# Shaping a nanobody against an SCP2 sterol-binding domain

The surface covered by this nanobody lies toward the C-terminal end of its target, an SCP2 sterol-binding domain-containing protein from an Anaerolineae bacterium. It combines helices bearing exposed hydrophobic side chains with neighboring β-strands and a scattering of charged residues. All structures here are models, and every effect on binding is a computed estimate that no experiment has checked.

Target sequence: MAVFATSDDFYAVMQVIFDRLIADPGATKDFQSRKMIVRIKGTDPDVEIWLNGKTNPIQASIGPQPGRADLDLLLAVDLLHRILTDQESLRAAFMDGRLKVSGNVFRAMQLADLFRKIEAIYPDVMREQGYAV

Starting nanobody: QVQLQESGGGLVQAGDSLRLSCAASGRTFSSYNYGWFRQAPGKEREFVAASFRGNTEADSVKGRFTISRNNAKNTVYLQMNSLKPEDTAVYYCVAARLRLDRETGFYTPNFYWGQGTQVTVSS

Predicted complex (target, then binder):
């Protein structure tokens, strides 16, 4: 069974996460220093998130946006959930092709800090939204 | 598959310069994109520099380190200037081959790593 039944269910969680990350001094400092725009595309359900590290503060957007990202990621939403709950390794998913990339693939390895910041709050936000994690 | 051999590491003093070399063999050099990573004791491997549609450097080394290549020699370089003790690490050359997934327009990279070369910067 998919963790999120709809894209709106996923977006509700991610909006809370992004609001907290942007409001937390220092949580996004490393990502902001990378000066890149990242698009994360998820499947099952189909979702799209944009993270713009070229602004101060950083900007997070939900849903399709015009323009080009510096780095695009494609993965199943359930895989993202397993990574963010420390059930899967981000690196392992990358090496075995379950995480697909477009753009400068070497810069994908610079996202580890951002993912760790999200991991730190994701289980709590999920519980607050009524999920068993 | 590509095989990578790093060389040029050693012990230097803070403020010194050092050039690392990465010799690529086994497959066509131009088929791959190249980068450098490093790993200090007790830390995760971290990005240093890459040549992928232009040069990109990590912020911690920007202005001090430069990636370059010599296609005739099938060699990638990392020029390291103004070295600091915090640059002490094993430095790895990495090659990426990118395969397009035509259904999604995304690609799956395969990464090939060298064995590493030690750089130690004393104060």
């Amino acid at each position: 069974m998919a963790v999120f039944a709809t894209s709106d269910d996923f977006y509700a969680v991610m909006q809370v996460i992004f609001d907290r990350l942007i409001a937390d001094p220092g949580a996004t400092k490393d990502f902001q220093s990378r000066k890149m725009i990242v698009r994360i595309k998820g499947t099952d359900p189909d979702v799209e998130i944009w993270l713009n590290g070229k602004t101060n503060p950083i900007q997070a957007s939900i849903g399709p946006q015009p323009g080009r990202a510096d780095l695009d990621l494609l993965l199943a939403v359930d895989l993202l959930h397993r990574i963010l709950t420390d059930q899967e390794s981000l690196r392992a998913a990358f090496m075995d092709g379950r995480l697909k990339v477009s753009g400068n693939v070497f810069r994908a390895m610079q996202l580890a800090d951002l993912f760790r910041k999200i991991e730190a709050i994701y289980p709590d936000v999920m519980r607050e939204q009524g999920y068993a994690v | 598959q590509v095989q990578l051999q790093e060389s040029g590491g050693g012990l230097v003093q803070a403020g010194d310069s050092l050039r690392l070399s990465c010799a690529a063999s086994g497959r066509t050099f131009s088929s791959y994109n190249y980068g450098w990573f490093r790993q200090a004791p007790g830390k995760e491997r971290e990005f240093v520099a890459a040549s992928f549609r232009g040069n990109t450097e990590a912020d911690s080394v920007k202005g001090r380190f430069t990636i370059s290549r010599n296609n005739a020699k099938n060699t990638v370089y990392l020029q390291m200037n103004s070295l600091k003790p915090e640059d002490t690490a094993v430095y790895y050359c990495v090659a990426a081959r990118l395969r397009l997934d035509r259904e999604t327009g995304f690609y799956t990279p395969n990464f090939y790593w060298g064995q590493g070369t030690q750089v130690t910067v004393s104060s």

Residues are numbered sequentially along each chain, without an antibody numbering scheme. In the starting model, the nanobody's three CDR loops and part of its framework surround target Phe106, while CDR3 also reaches the target strand containing Val101. Each round is compared with the parent sequence, meaning the best design so far.

## Round 1: V94I and F106L

Together, the CDR3 changes V94I and F106L are computed to be unfavorable. In the parent sequence, binder Val94 rests against target Phe106. The binder's own Phe106 lies across the target's strands, touching Lys41, Asp72 to Leu74, and Lys100 to Ser102.

The variant has no reliable modeled pose. Isoleucine may crowd the first site, or leucine may cover too little of the second, but the effects cannot be separated. Neither change is kept.

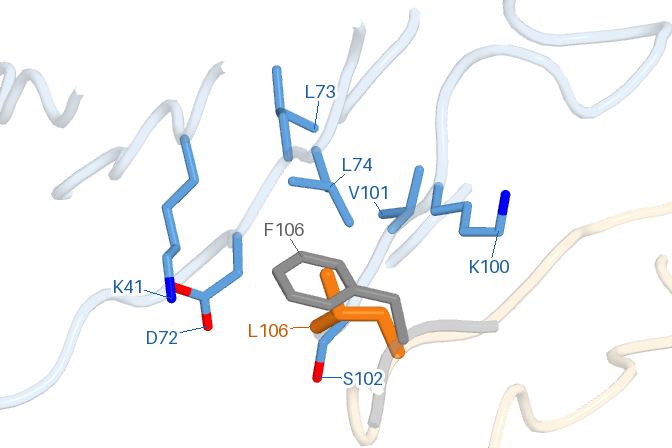
F106L beside target Lys41, Asp72 to Leu74 and Lys100 to Ser102, with the old side chain in gray, the new one in orange and target residues in blue. Here and below, any dashes link polar atoms that lie close in one sampled model; some don't hold up in repeat predictions, and the text doesn't count them.

## Round 2: V94Y

With V94Y, predicted binding is reduced. Tyrosine replaces the compact valine next to target Phe106, and the complex can no longer be modeled with confidence. Aromatic rings often pair well, but only when there is room, and space here is probably limited. Valine stays.

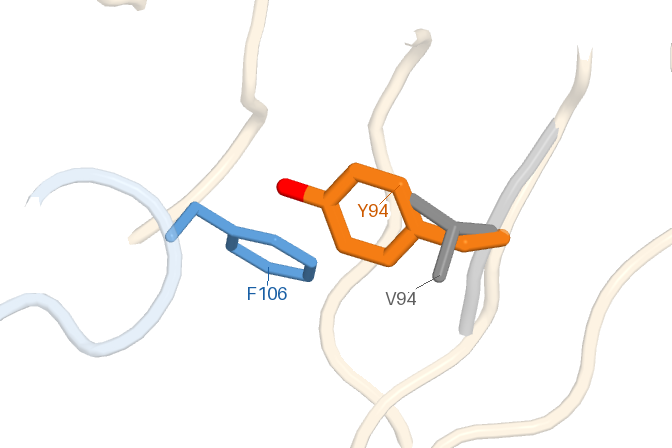
V94Y and target Phe106, with the variant laid onto the earlier design's pose.

## Round 3: T56S

T56S, in CDR2, leaves predicted binding essentially unchanged. Binder Thr56 only grazes target Asn104 and Arg107, whereas serine forms a hydrogen bond to Asn104. Such a bond may gain little because both partners could otherwise bond to water. The parent sequence is retained.

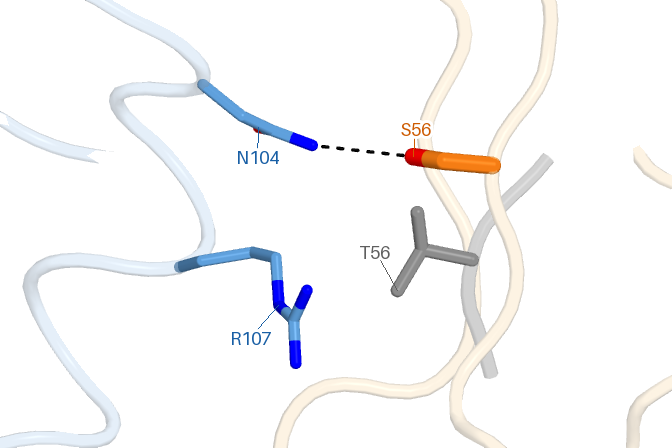
T56S near target Asn104 and Arg107.

## Round 4: F111L

The CDR3 variant F111L ranks lower. Binder Phe111 nestles among target Phe94, Met95, Val105, Phe106 and Met109, and with leucine no dependable pose emerges. Leucine is also hydrophobic, so the likely problem is size and shape: it cannot span this patch as a broad, flat ring does. Phenylalanine remains.

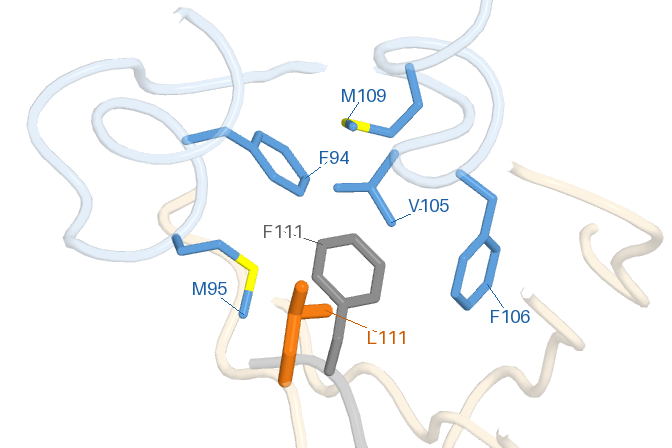
F111L among target Phe94, Met95, Val105, Phe106 and Met109.

## Round 5: D101N

Predicted binding is reduced by D101N in CDR3. Binder Asp101 makes only glancing contact with target Lys100, yet the asparagine variant has an uncertain pose. The change preserves shape while removing a negative charge, so attraction to the lysine may matter more than the light contact suggests. Aspartate is kept.

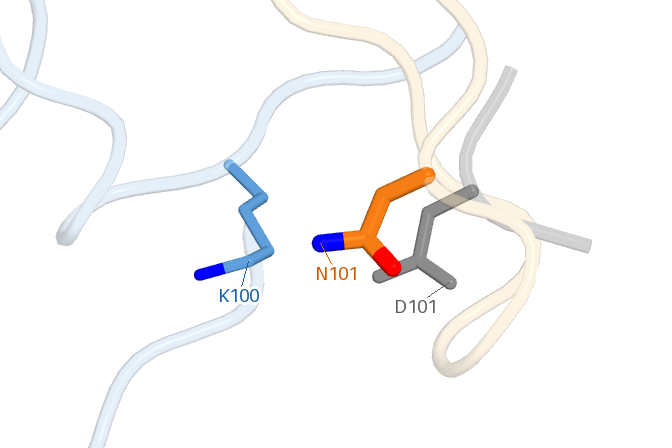
D101N next to target Lys100.

## Round 6: Y107W

Y107W, also in CDR3, is computed to be unfavorable. Binder Tyr107 leans on target Val101, and their backbones share a hydrogen bond. With tryptophan, the nanobody cannot be placed reliably. Tryptophan has the same backbone atoms, but its larger ring system may push them out of position. The change is discarded.

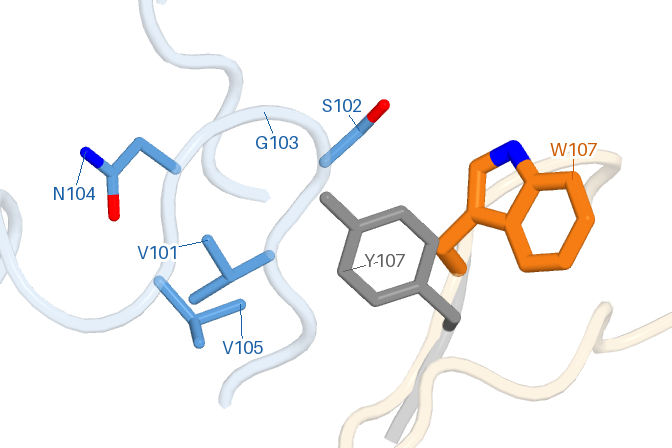
Y107W alongside the target segment from Val101 to Val105.

## Round 7: F106Y and P109A

When F106Y and P109A are made together, predicted binding is improved. Binder Tyr106 keeps the former phenylalanine's contacts with target Asp72, Leu74 and Lys100 to Ser102, but not those with Lys41 and Leu73. Binder Pro109 sat against target Val105, whereas alanine meets Phe94. Elsewhere, binder Arg99 gains a hydrogen bond to the backbone of target Met95.

Tyrosine's hydroxyl may suit this partly polar surface, and removing proline may let CDR3 settle differently. Neither change can be credited alone, and both enter the parent sequence.

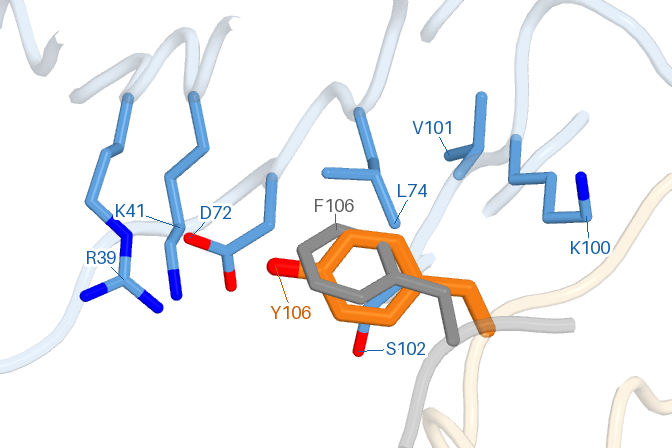
F106Y with target Arg39, Lys41, Asp72, Leu74 and Lys100 to Ser102.

## Round 8: V94W

V94W ranks lower than the updated parent sequence. Tryptophan still touches target Phe106, as valine did, but the surrounding framework contacts shift. Binder Phe37 and Phe47 both lose target Phe106, and Phe47 also loses Arg107. They pick up target Met95 and Met109, respectively, while binder Arg45 gains a backbone hydrogen bond with target Arg91.

The bulky ring appears to displace the target from its snug seat, which agrees with the results for isoleucine and tyrosine. Valine stays.

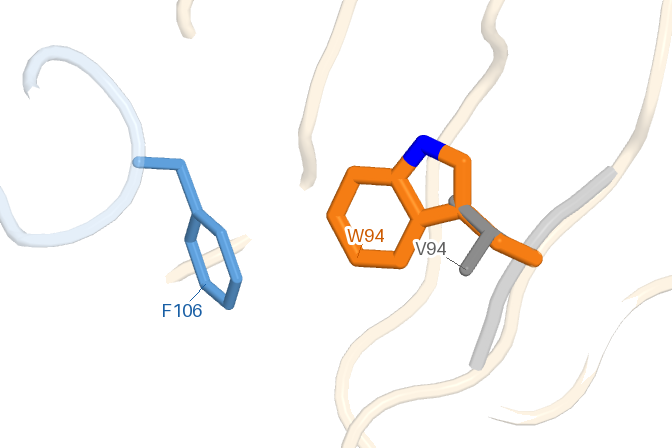
V94W and target Phe106, with the old binder laid onto the new pose.

## Round 9: T108S

The CDR3 change T108S is computed to be favorable. Binder Thr108 lay against target Gly97, while serine contacts Phe94 instead. In CDR2, binder Phe52 also gains contact with target Val105. Serine keeps the hydroxyl but sheds a methyl group, which may allow the loop to sit closer to the target helix. T108S is carried forward.

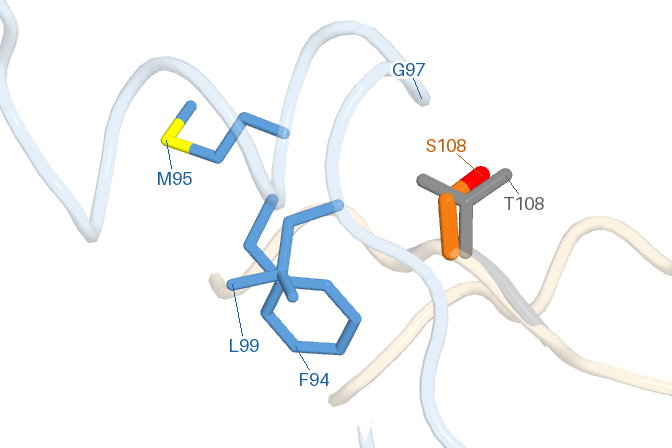
T108S near target Phe94, Met95, Gly97 and Leu99.

## Round 10: N110R

With N110R in CDR3, the design ranks lower. Binder Asn110 just brushes target Met95, and arginine makes fuller contact with it. The contacts do not explain the decline, but they show that touching more of the target need not help. Asparagine is retained.

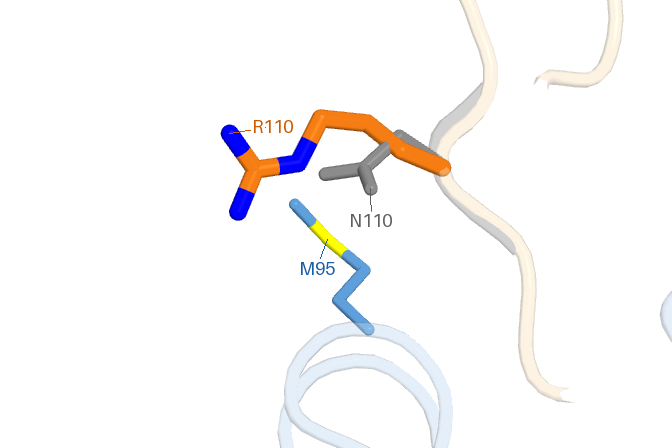
N110R beside target Met95.

## Round 11: Y106E

Predicted binding is sharply reduced by Y106E. Binder Tyr106 covers target Asp72, Leu74 and Lys100 to Ser102, and the glutamate variant yields no trustworthy pose. Although the target has lysines nearby, glutamate gives up the ring's packing surface and could be repelled by Asp72. Together with the leucine variant, this suggests a preference for an aromatic ring, and tyrosine stays.

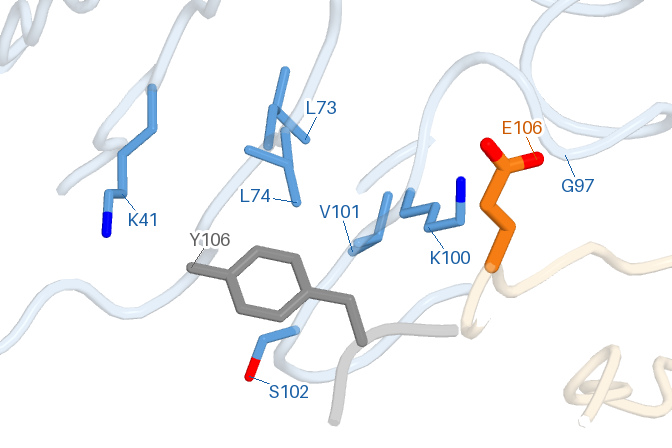
Y106E with target Lys41, Leu73, Leu74, Gly97 and Lys100 to Ser102, the variant laid onto the earlier design's pose.

## Round 12: L98V

The CDR3 variant L98V ranks higher. Binder Leu98 pressed against target Val105, which the shorter valine hardly reaches. However, binder Tyr107 now contacts Val105, binder Asn110 settles against target Met95, and binder Phe47 gains a backbone hydrogen bond with target Gln110. Binder Phe52 loses its contact with target Gly103.

Trimming one side chain seems to let others fit better. L98V joins the parent sequence.

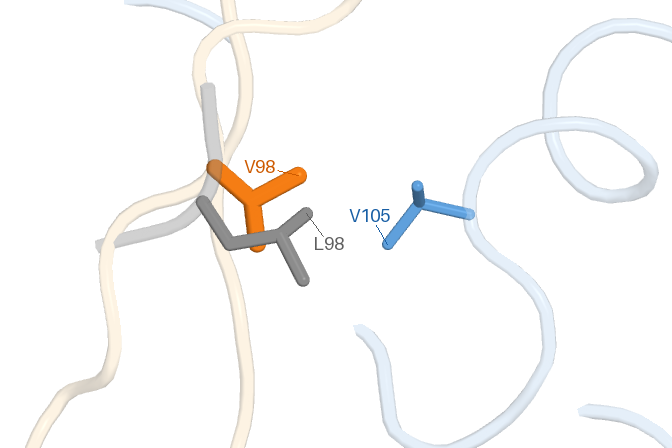
L98V next to target Val105.

## Round 13: N33S and N110R

Combining N33S in CDR1 with N110R leaves predicted binding about the same. Binder residue 33 touches target Phe106 as either asparagine or serine, and residue 110 touches Met95 as either asparagine or arginine. The earlier penalty for arginine is not apparent, which could reflect either N33S or the altered parent sequence. Neither change is adopted.

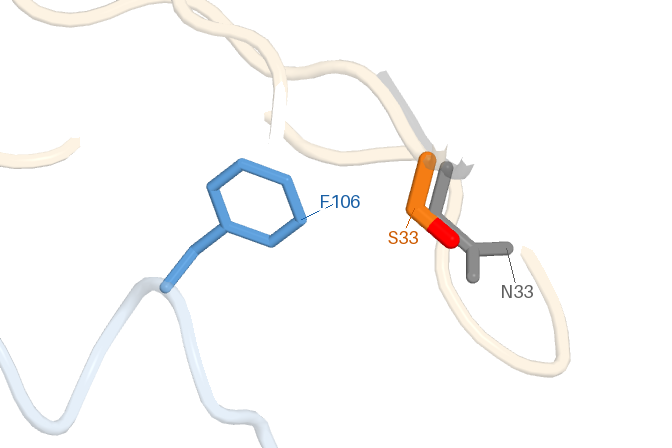
N33S, one of the paired changes, beside target Phe106.

## Round 14: N33S

On its own, N33S is computed to be neutral. Serine preserves asparagine's contact with target Phe106, so either small polar side chain seems adequate. This also makes it less likely that a benefit from serine masked a cost from arginine in round 13. Asn33 remains.

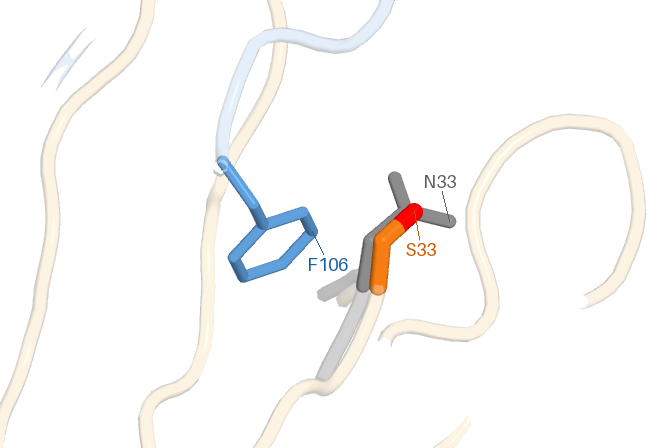
N33S and target Phe106.

## Round 15: N33S and E57Y

N33S paired with the CDR2 change E57Y ranks level with the parent sequence. Serine again maintains the contact with target Phe106, while binder residue 57 has no consistent partner as glutamate or tyrosine. Neighboring binder Thr56 gains a hydrogen bond to target Asn104, with no evident benefit, much as in round 3. Both changes are set aside.

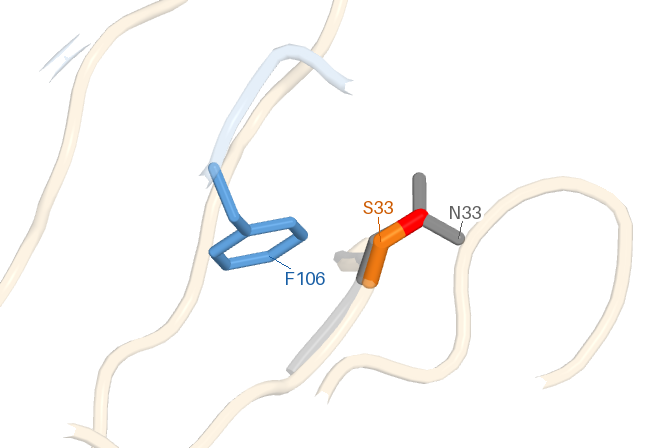
N33S, made here with E57Y, near target Phe106.

## Round 16: G35N

The CDR1 change G35N is computed to be strongly unfavorable. Binder Gly35 makes only faint contact with target Phe106, and asparagine leaves the model without a credible pose. Glycine's lack of a side chain probably creates the space that the target ring occupies. A residue can therefore matter through the room it leaves, and glycine is kept.

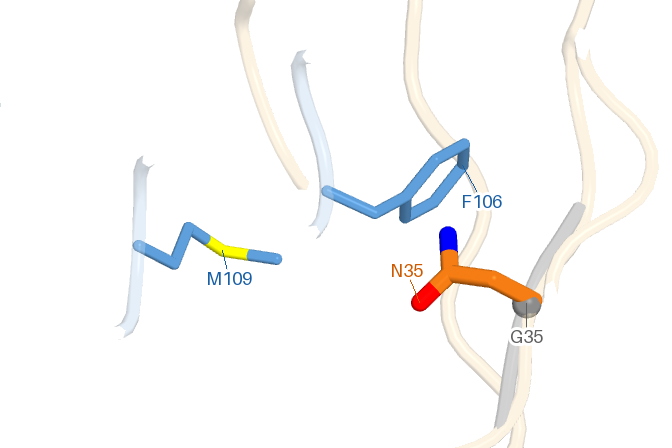
G35N with target Phe106 and Met109, the variant laid onto the earlier design's pose.

## Round 17: S30R

Predicted binding is effectively unchanged by S30R in CDR1. Neither serine nor arginine makes lasting contact with the target, so the added charge presumably has nothing to pair with. The parent sequence stands.

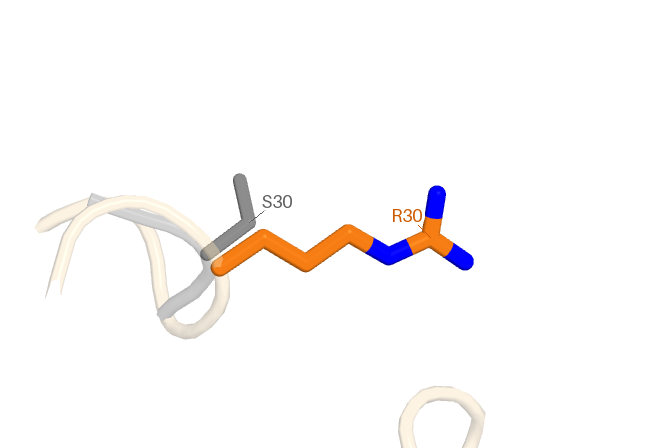
S30R, with no target residue close enough to be drawn.

## Round 18: T56S and N110R

T56S together with N110R ranks about equal to the parent sequence. Binder Ser56 again turns a light touch on target Asn104 into a hydrogen bond, and Arg110 keeps asparagine's contact with target Met95. Binder Glu44 also comes near target Asp30, a potentially repulsive pairing. These effects may be small or may offset one another, and neither change is retained.

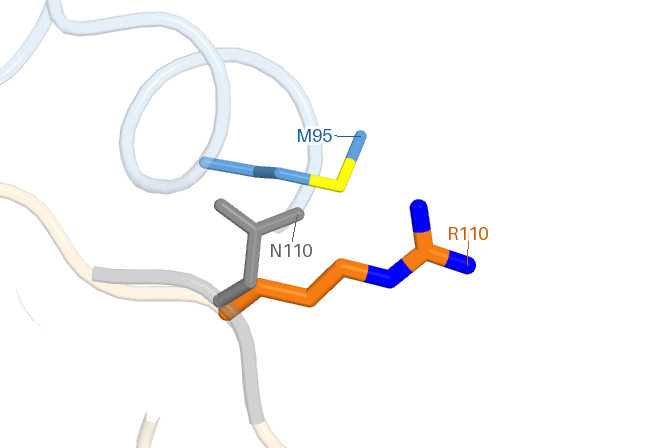
N110R, made here with T56S, beside target Met95.

## The resulting design

The best design is the one from round 12, carrying L98V, F106Y, T108S and P109A, all in CDR3. It ranks far higher than the starting nanobody, and its interface is modeled with confidence.

Final nanobody: QVQLQESGGGLVQAGDSLRLSCAASGRTFSSYNYGWFRQAPGKEREFVAASFRGNTEADSVKGRFTISRNNAKNTVYLQMNSLKPEDTAVYYCVAARVRLDRETGYYSANFYWGQGTQVTVSS

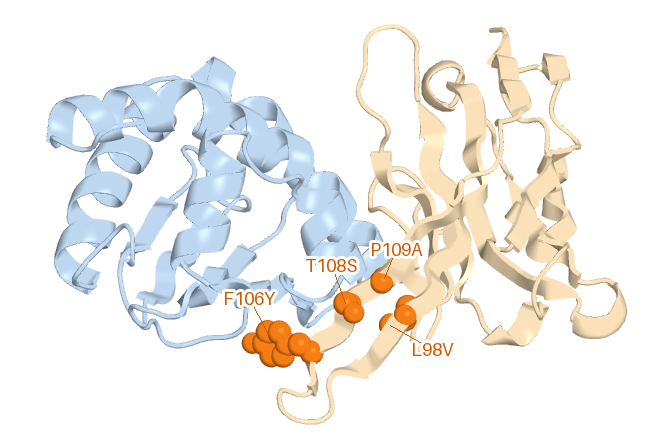
The final complex, with the target in pale blue, the binder in pale orange and side chains that differ from the start as orange spheres.

## What the predictions favor on this target

The predictions favor a fitted pocket around target Phe106, lined by binder Asn33, Phe37, Phe47, Ala50, Phe52, Val94, Ala96 and Phe111. Position 35 is best left as glycine and position 94 as valine, since every larger replacement tried ranks lower. Position 33 also accepts serine. At 111, phenylalanine covers the hydrophobic helical patch better than leucine is expected to.

Along the target's strands, the models favor an aromatic ring at binder position 106, with glutamate especially poor. Tyrosine is preferred over tryptophan at 107, where the backbone bonds to target Val101. Nearby, compact residues do well: valine at 98, serine at 108 and alanine at 109, the last tested only alongside Tyr106.

Binder Asp101 is worth preserving, as it forms a salt bridge with target Lys100 in the final model. Binder Glu44 and Glu46 likewise pair with target Arg116 and Arg34, though neither was varied. The changes tried at binder positions 30, 56, 57 and 110 offer no predicted gain. Overall, the predictions favor keeping the aromatic contacts, leaving room for target Phe106 and avoiding excess bulk in CDR3.